Side-chain replacements in a nanobody against a DUF3788 family protein

Target, a DUF3788 family protein from a Saprospiraceae bacterium: MSEEPVISVFQDKDQMPDAQGLKIQLEDTYAYWNNIHDFVLDHYPKAVELWSFFSKKYGWGYRLKDKRRAIIYLTPYSGYFVVTMLFGPRALASVYASDIDPWIKKTLEEGKQYPEGKVLRIPVKDATWLDSIKKLIAIKLAF

Starting nanobody, numbered sequentially along its chain: QVQLQESGGGLVQAGGSLRLSCAASGNTFSKSIFGWYRQAPGKEREFVAAILTDGSTLYADSVKGRFTISRDNAKNTVYLQMNSLKPEDTAVYYCASLVKGYWGQGTQVTVSS

The predicted pose of the binder on its target:
């Protein structure tokens, strides 16, 4: 279903983003990108990092994945980025049962139901959601 | 590879307390995220609590305020302190290394009315 909520600032299919370009675009939020990136790799060192050009419409996106699935997607914008995560039914049930921030539960409830689960998108413009994102990653990786 | 062994389960009266322990083997304890899940007969396994490497916690709404998860990195042990127990808390409690999907064998908690 719709993937239009995220459109990368990197739109040239012939120029895969590098660390310098990413730092320039994310500005102060580059530190939060690295914080989330390092959290995943510290806890799941088998994760594979991958930049992908999804289309001329959506541009370059970044993901951390294993053989089964993407763990987390990061989409760079100018001055911030968006975290995207897909939650299957068991992980989703755990999120709803937990005391995670109510905004996250409401966002998931209002989101479109896909056969494989629900998609959560969180804009990271400051440190507000960092702890919640880490908790969500922990829940997702249990399953 | 992590091996997890739960202990501390048993029979307790409603309103009572119990402390579960989860001993973890292996050299990655301080880098691991741990949690507790529980499963009552005829029900699906449900989330109880999680603790991250920095000590931050997440609880199921059904246990918040009554249960406390903690970790002792020096002893490679995760704890679940369960207070104000209710018959609805009766279940097998499983310790898990959430990031790596390792599970213990479980310990039975039975709360009598």
């Amino acid at each position: 279903m719709s993937e239009e909520p995220v459109i990368s600032v990197f739109q040239d299919k012939d120029q895969m983003p590098d660390a310098q370009g990413l730092k320039i675009q994310l500005e102060d939020t580059y530190a939060y990108w690295n914080n989330i990136h390092d959290f995943v790799l510290d806890h799941y060192p088998k994760a594979v990092e991958l930049w992908s050009f999804f289309s001329k419409k959506y541009g370059w996106g970044y993901r951390l994945k294993d053989k089964r699935r993407a763990i987390i997607y990061l989409t760079p914008y100018s001055g911030y980025f968006v975290v995207t995560m897909l939650f299957g039914p068991r992980a989703l049930a755990s999120v709803y049962a937990s005391d995670i921030d109510p905004w996250i539960k409401k966002t998931l409830e209002e989101g479109k139901q896909y056969p494989e689960g629900k998609v959560l998108r969180i804009p990271v413009k400051d440190a507000t959601w960092l702890d919640s994102i880490k908790k969500l990653i922990a829940i997702k990786l249990a399953f | 590879q992590v091996q997890l062994q739960e202990s501390g389960g048993g029979l307790v009266q409603a309103g009572g307390s119990l402390r579960l322990s989860c001993a973890a083997s292996g050299n990655t304890f301080s880098k691991s995220i741990f949690g507790w899940y529980r499963q009552a007969p005829g029900k699906e396994r449900e989330f109880v609590a999680a603790i991250l490497t920095d000590g931050s916690t997440l609880y199921a709404d059904s246990v918040k305020g009554r249960f406390t998860i903690s970790r002792d990195n020096a002893k490679n042990t995760v704890y679940l302190q369960m207070n104000s127990l209710k018959p609805e808390d009766t279940a097998v409690y499983y310790c898990a290394s959430l990031v790596k999907g390792y599970w213990g064998q479980g310990t039975q908690v039975t709360v009598s009315s």

All structures and binding effects described here are predicted by computation, and none comes from an experiment.

1. Problem: What does I33T, in the binder's CDR1, do to the complex? Solution: It is predicted to destabilize it greatly. I33 rests against target F39, H43 and A138, whereas the threonine variant cannot be placed reliably. A smaller, polar side chain probably covers this largely nonpolar patch poorly.

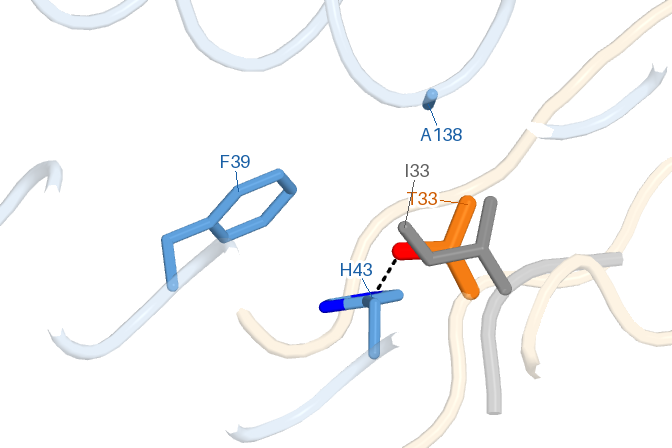
I33T with target F39, H43 and A138, showing the old side chain in gray, the new one in orange and target residues in blue. Dashes in these pictures mark polar contacts in a single prediction; the discussion ignores those that don't recur across predictions.

2. Problem: How does the binder fare with L58V in CDR2? Solution: Predicted binding is far weaker. L58 nestles among target S98, D99, I100, K135 and I139, and with valine no dependable binding arrangement emerges. Valine is also hydrophobic but may be too short to span these residues.

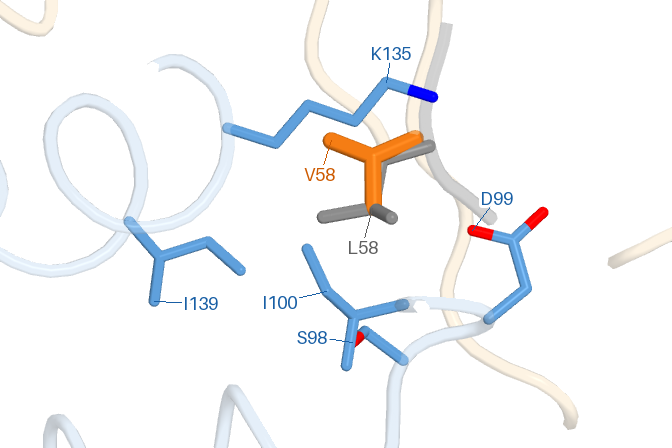
L58V with target S98, D99, I100, K135 and I139.

3. Problem: Is L98R, in the binder's CDR3, expected to help or hurt? Solution: It is expected to hurt badly. L98 lies against target A142, and their backbones share a hydrogen bond. The arginine variant's placement is uncertain, perhaps because a long, charged side chain fits this close, nonpolar contact poorly.

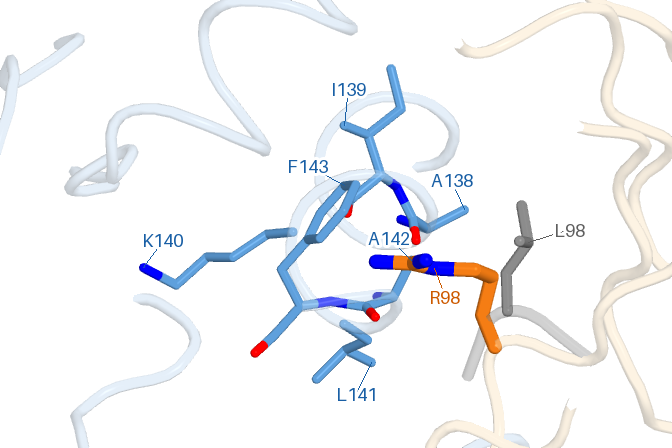
L98R, overlaid on the earlier design's pose, with target A138 through F143.

4. Problem: What follows from T53M in the binder's CDR2? Solution: The calculation strongly disfavors it. T53 touches target H43 and hydrogen-bonds to it, while the methionine variant yields no trustworthy complex. Trading a compact hydroxyl-bearing side chain for a long, nonpolar one plausibly spoils that pairing.

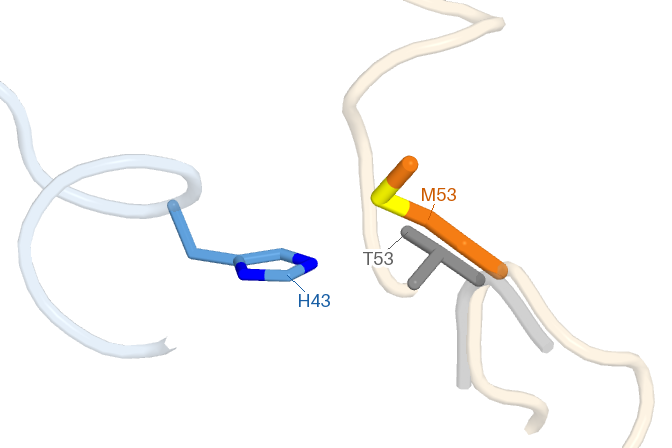
T53M with target H43.

5. Problem: Y59F removes a hydroxyl from the binder's CDR2. What is the effect? Solution: Predicted binding is weaker. Both residues make the same backbone hydrogen bonds to target D99. Elsewhere, binder K100 gains contact with target Y44, and binder V99 loses target L141. These shifts offer no clear explanation.

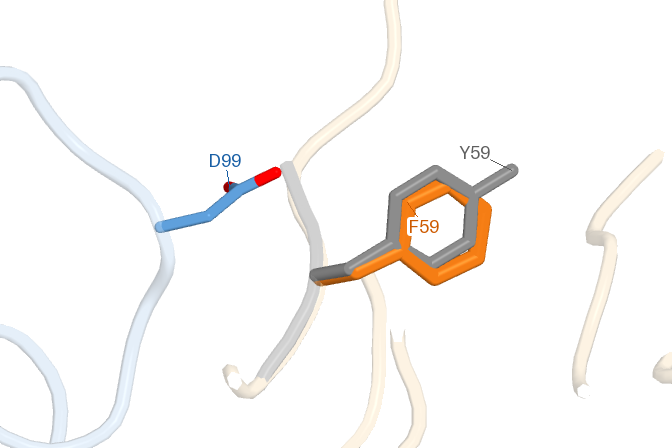
Y59F with target D99.

6. Problem: How does the calculation judge T53D in the binder's CDR2? Solution: It favors the replacement, and this variant becomes the incumbent. Like threonine, aspartate touches target H43 and hydrogen-bonds to it. With the contacts unchanged, one possible reason is that a carboxylate partners histidine better, especially if the ring carries some positive charge.

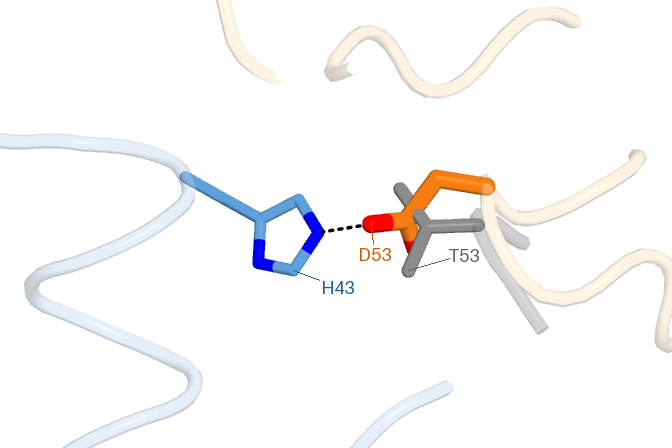
T53D with target H43.

7. Problem: L58I puts an isomer of leucine into the binder's CDR2. What happens? Solution: The replacement is expected to hurt. Isoleucine keeps target K135 and I139 but loses S98, D99 and I100. Branching nearer the backbone apparently prevents it from bridging the two stretches of target chain.

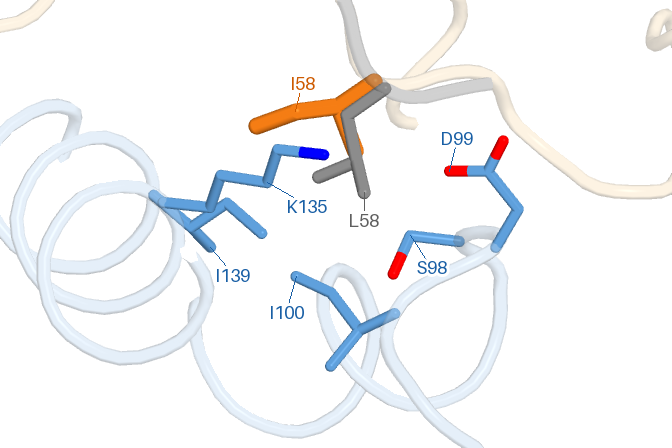
L58I with target S98, D99, I100, K135 and I139.

8. Problem: How does D53H, in the binder's CDR2, compare with the incumbent? Solution: Its predicted binding is much weaker. Histidine retains the contact and hydrogen bond with target H43 and also reaches F39. The added bulk or the lost negative charge may outweigh that extra contact.

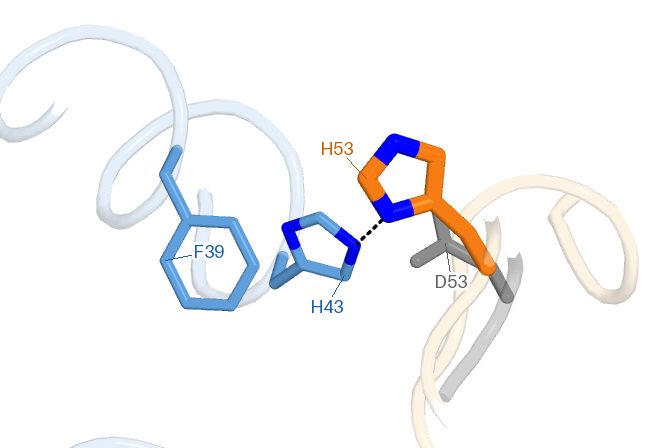
D53H with target F39 and H43.

9. Problem: What comes of L58D in the binder's CDR2? Solution: It is predicted to destabilize the complex severely. Leucine's contacts with target S98 through I100, K135 and I139 give way to an unreliable model. Although K135 could offer an opposite charge, burying a short carboxylate beside the target's two isoleucines is probably costly.

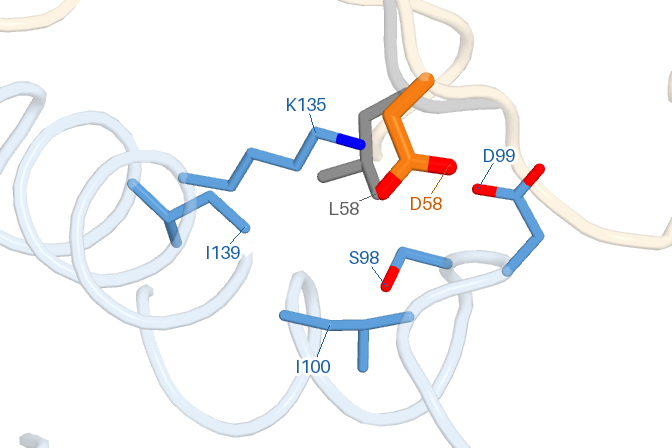
L58D, overlaid on the earlier design's pose, with target S98, D99, I100, K135 and I139.

10. Problem: Which way does G101S, in the binder's CDR3, move the prediction? Solution: It is disfavored by the calculation. Glycine only grazes target L141 and A142, while serine hydrogen-bonds to the L141 backbone. The new bond may not repay the cost of crowding this spot or restricting a loop shape that glycine allows.

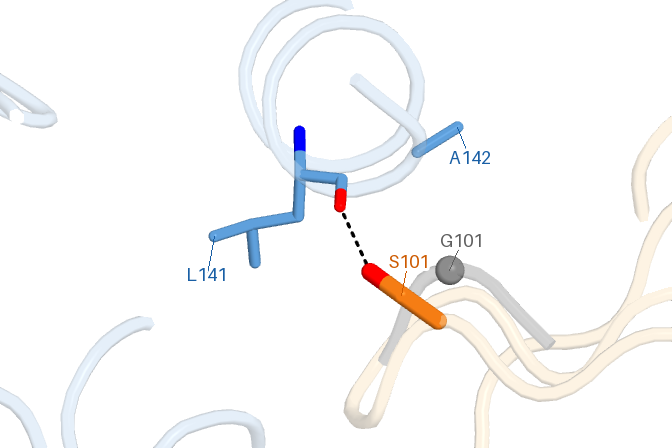
G101S with target L141 and A142.

11. Problem: What is the effect of D53A in the binder's CDR2? Solution: It is expected to hurt. Aspartate sits against target H43 with a hydrogen bond, whereas alanine hardly reaches it. This suggests that small size is not enough and that the polar group contributes.

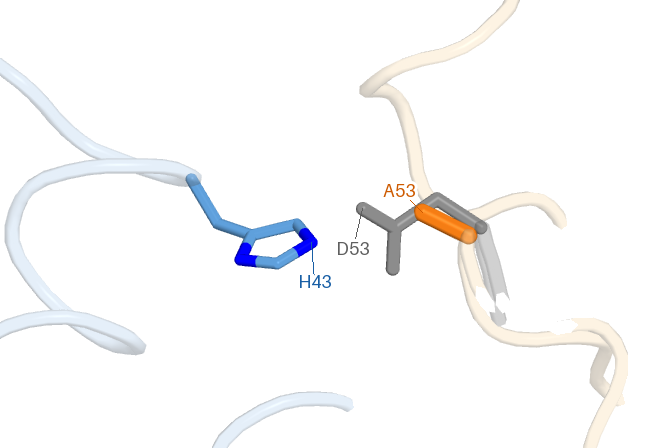
D53A with target H43.

12. Problem: G101F adds an aromatic ring to the binder's CDR3. How does it fare? Solution: The calculation heavily disfavors it. Phenylalanine presses against target L141, A142 and F143, where glycine makes little contact. Accommodating the ring probably strains the loop or shifts the binder, so more contact need not mean a better fit.

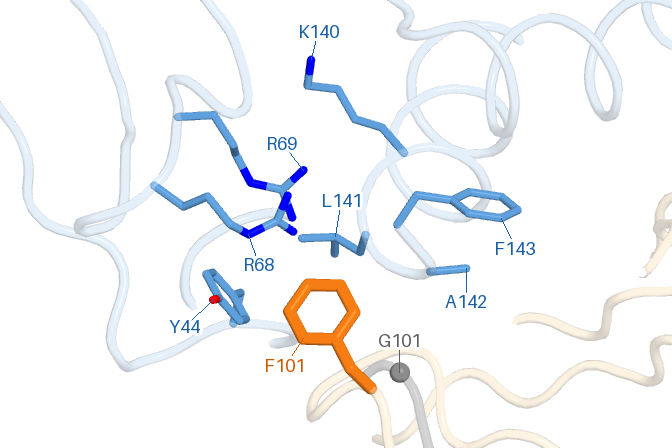
G101F with target Y44, R68, R69 and K140 through F143.

13. Problem: What does the calculation make of L58K in the binder's CDR2? Solution: Predicted binding is far weaker. Leucine fits against target I100, I139 and their neighbors, but the lysine variant has no credible placement. Its charge would likely be partly buried and might also repel target K135.

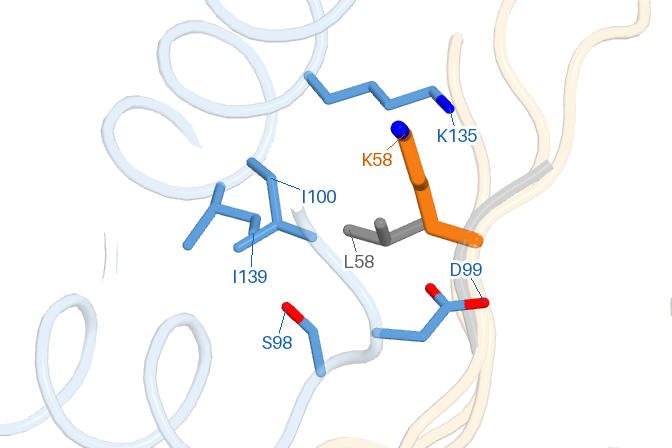
L58K, overlaid on the earlier design's pose, with target S98, D99, I100, K135 and I139.

14. Problem: What happens with Y59V in the binder's CDR2? Solution: It is predicted to stabilize the complex and joins T53D in the incumbent. The backbone hydrogen bonds to target D99 persist, while binder D53 eases away from target H43, keeping its hydrogen bond, and binder L58 loses contact with target D99. The contacts do not explain the gain. Valine may support the extended backbone better than either aromatic residue does.

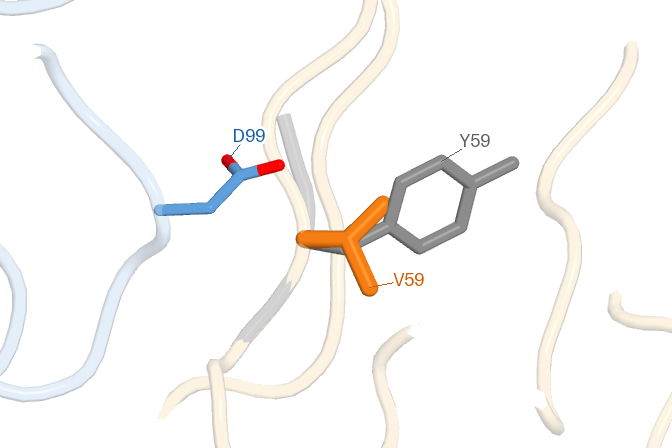
Y59V with target D99.

15. Problem: Is S56L, in the binder's CDR2, favored or disfavored? Solution: The calculation disfavors it. Serine just brushes target K135, whereas leucine lies against target D131. Binder D54 is no longer near the like charge of D131, and binder D53 regains close contact with target H43. These changes look useful, so they leave the outcome unexplained.

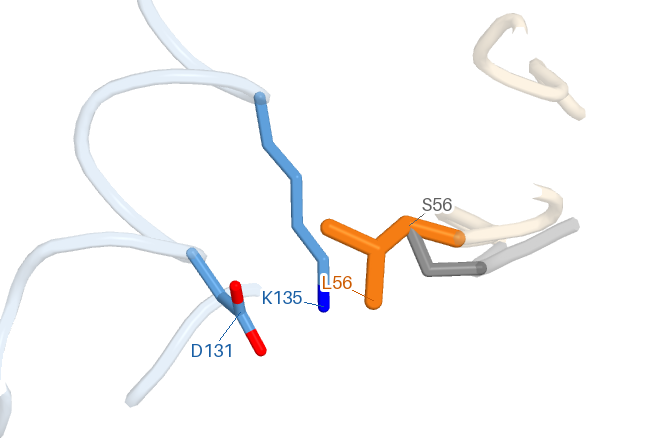
S56L with target D131 and K135.

16. Problem: How does K100Y, in the binder's CDR3, affect the complex? Solution: It is predicted to destabilize it. Lysine has no lasting target contact, and tyrosine only skims target H43 and P45. Binder D53 settles against H43 and binder D54 moves clear of target D131, but binder Y37 loses its hydrogen bond to target S94. That loss may outweigh the gains.

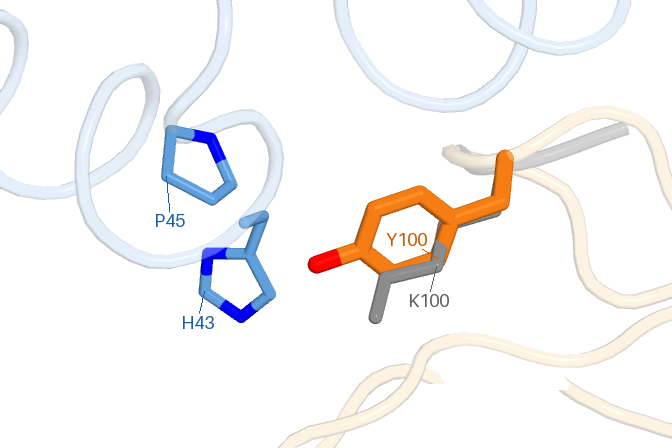
K100Y with target H43 and P45.

17. Problem: D53T restores the binder's original CDR2 threonine, now alongside V59. What results? Solution: Predicted binding is weaker. Threonine keeps the hydrogen bond to target H43 and adds close contact with it, while binder V99 loses target L141. Aspartate is thus preferred with either Y59 or V59 in the binder, consistent with a role for its charge.

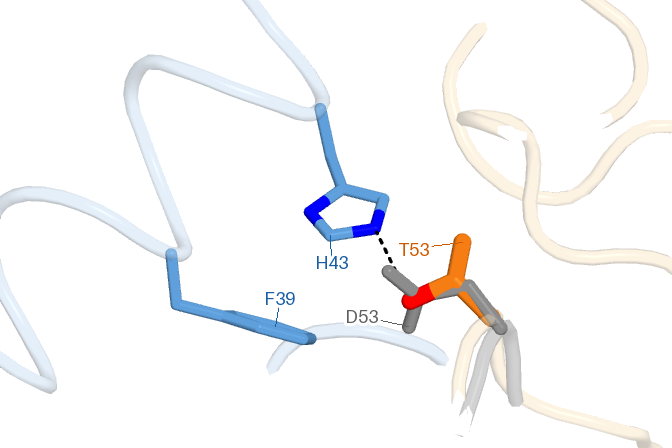
D53T with target F39 and H43.

18. Problem: What does V99M do in the binder's CDR3? Solution: It is expected to help, and the incumbent takes it on. Both side chains touch target H43, A138 and L141, but methionine exchanges target Y44 for I137. Binder D53 also rests against H43 again. The longer, flexible side chain may fit the nonpolar face of the target helix more fully.

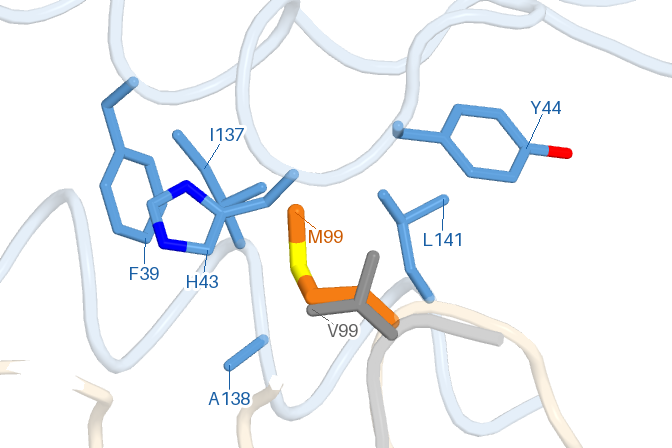
V99M with target F39, H43, Y44, I137, A138 and L141.

The best design overall carries T53D, Y59V and V99M, and its predicted binding is far stronger than that of the starting nanobody.

Final sequence: QVQLQESGGGLVQAGGSLRLSCAASGNTFSKSIFGWYRQAPGKEREFVAAILDDGSTLVADSVKGRFTISRDNAKNTVYLQMNSLKPEDTAVYYCASLMKGYWGQGTQVTVSS

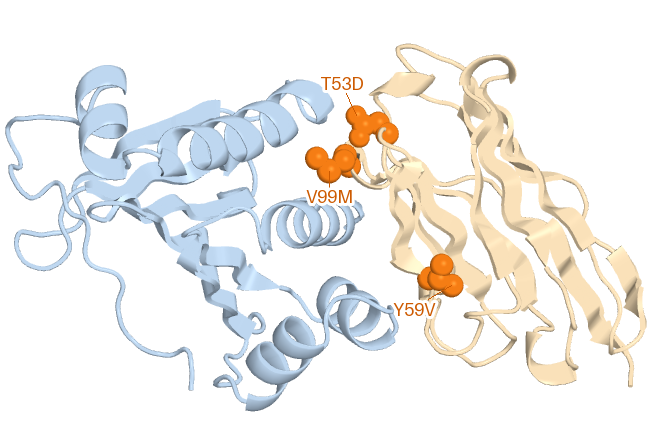
The whole final complex, with the target in pale blue, the binder in pale orange and the side chains from T53D, Y59V and V99M as orange spheres.

The predictions favor a binder that meets this target with hydrophobic side chains of particular shapes. Binder position 58 does best with leucine, which bridges target S98 through I100 and the helix bearing K135 and I139. Shorter, differently branched and charged replacements all fare worse there. Binder I33, L98 and M99 cover the surface formed by target F39, H43, I137, A138, L141 and A142.

Among polar contacts, the predictions favor a short, acidic side chain at binder position 53, facing target H43. Binder position 59 holds target D99 through its backbone and does better with valine than with tyrosine or phenylalanine. The modelled interface also includes binder framework residues Y37 and F47 against target S94, and salt bridges from binder D61 and K64 to target K105 and D99 respectively, although no trial tests these positions directly.

The calculations advise against threonine at binder position 33, arginine at 98, bulky residues at 53 and giving up glycine at 101. They also prefer the binder's original S56 and K100 to the larger replacements tried. An added contact or hydrogen bond is not enough by itself to strengthen predicted binding to this target.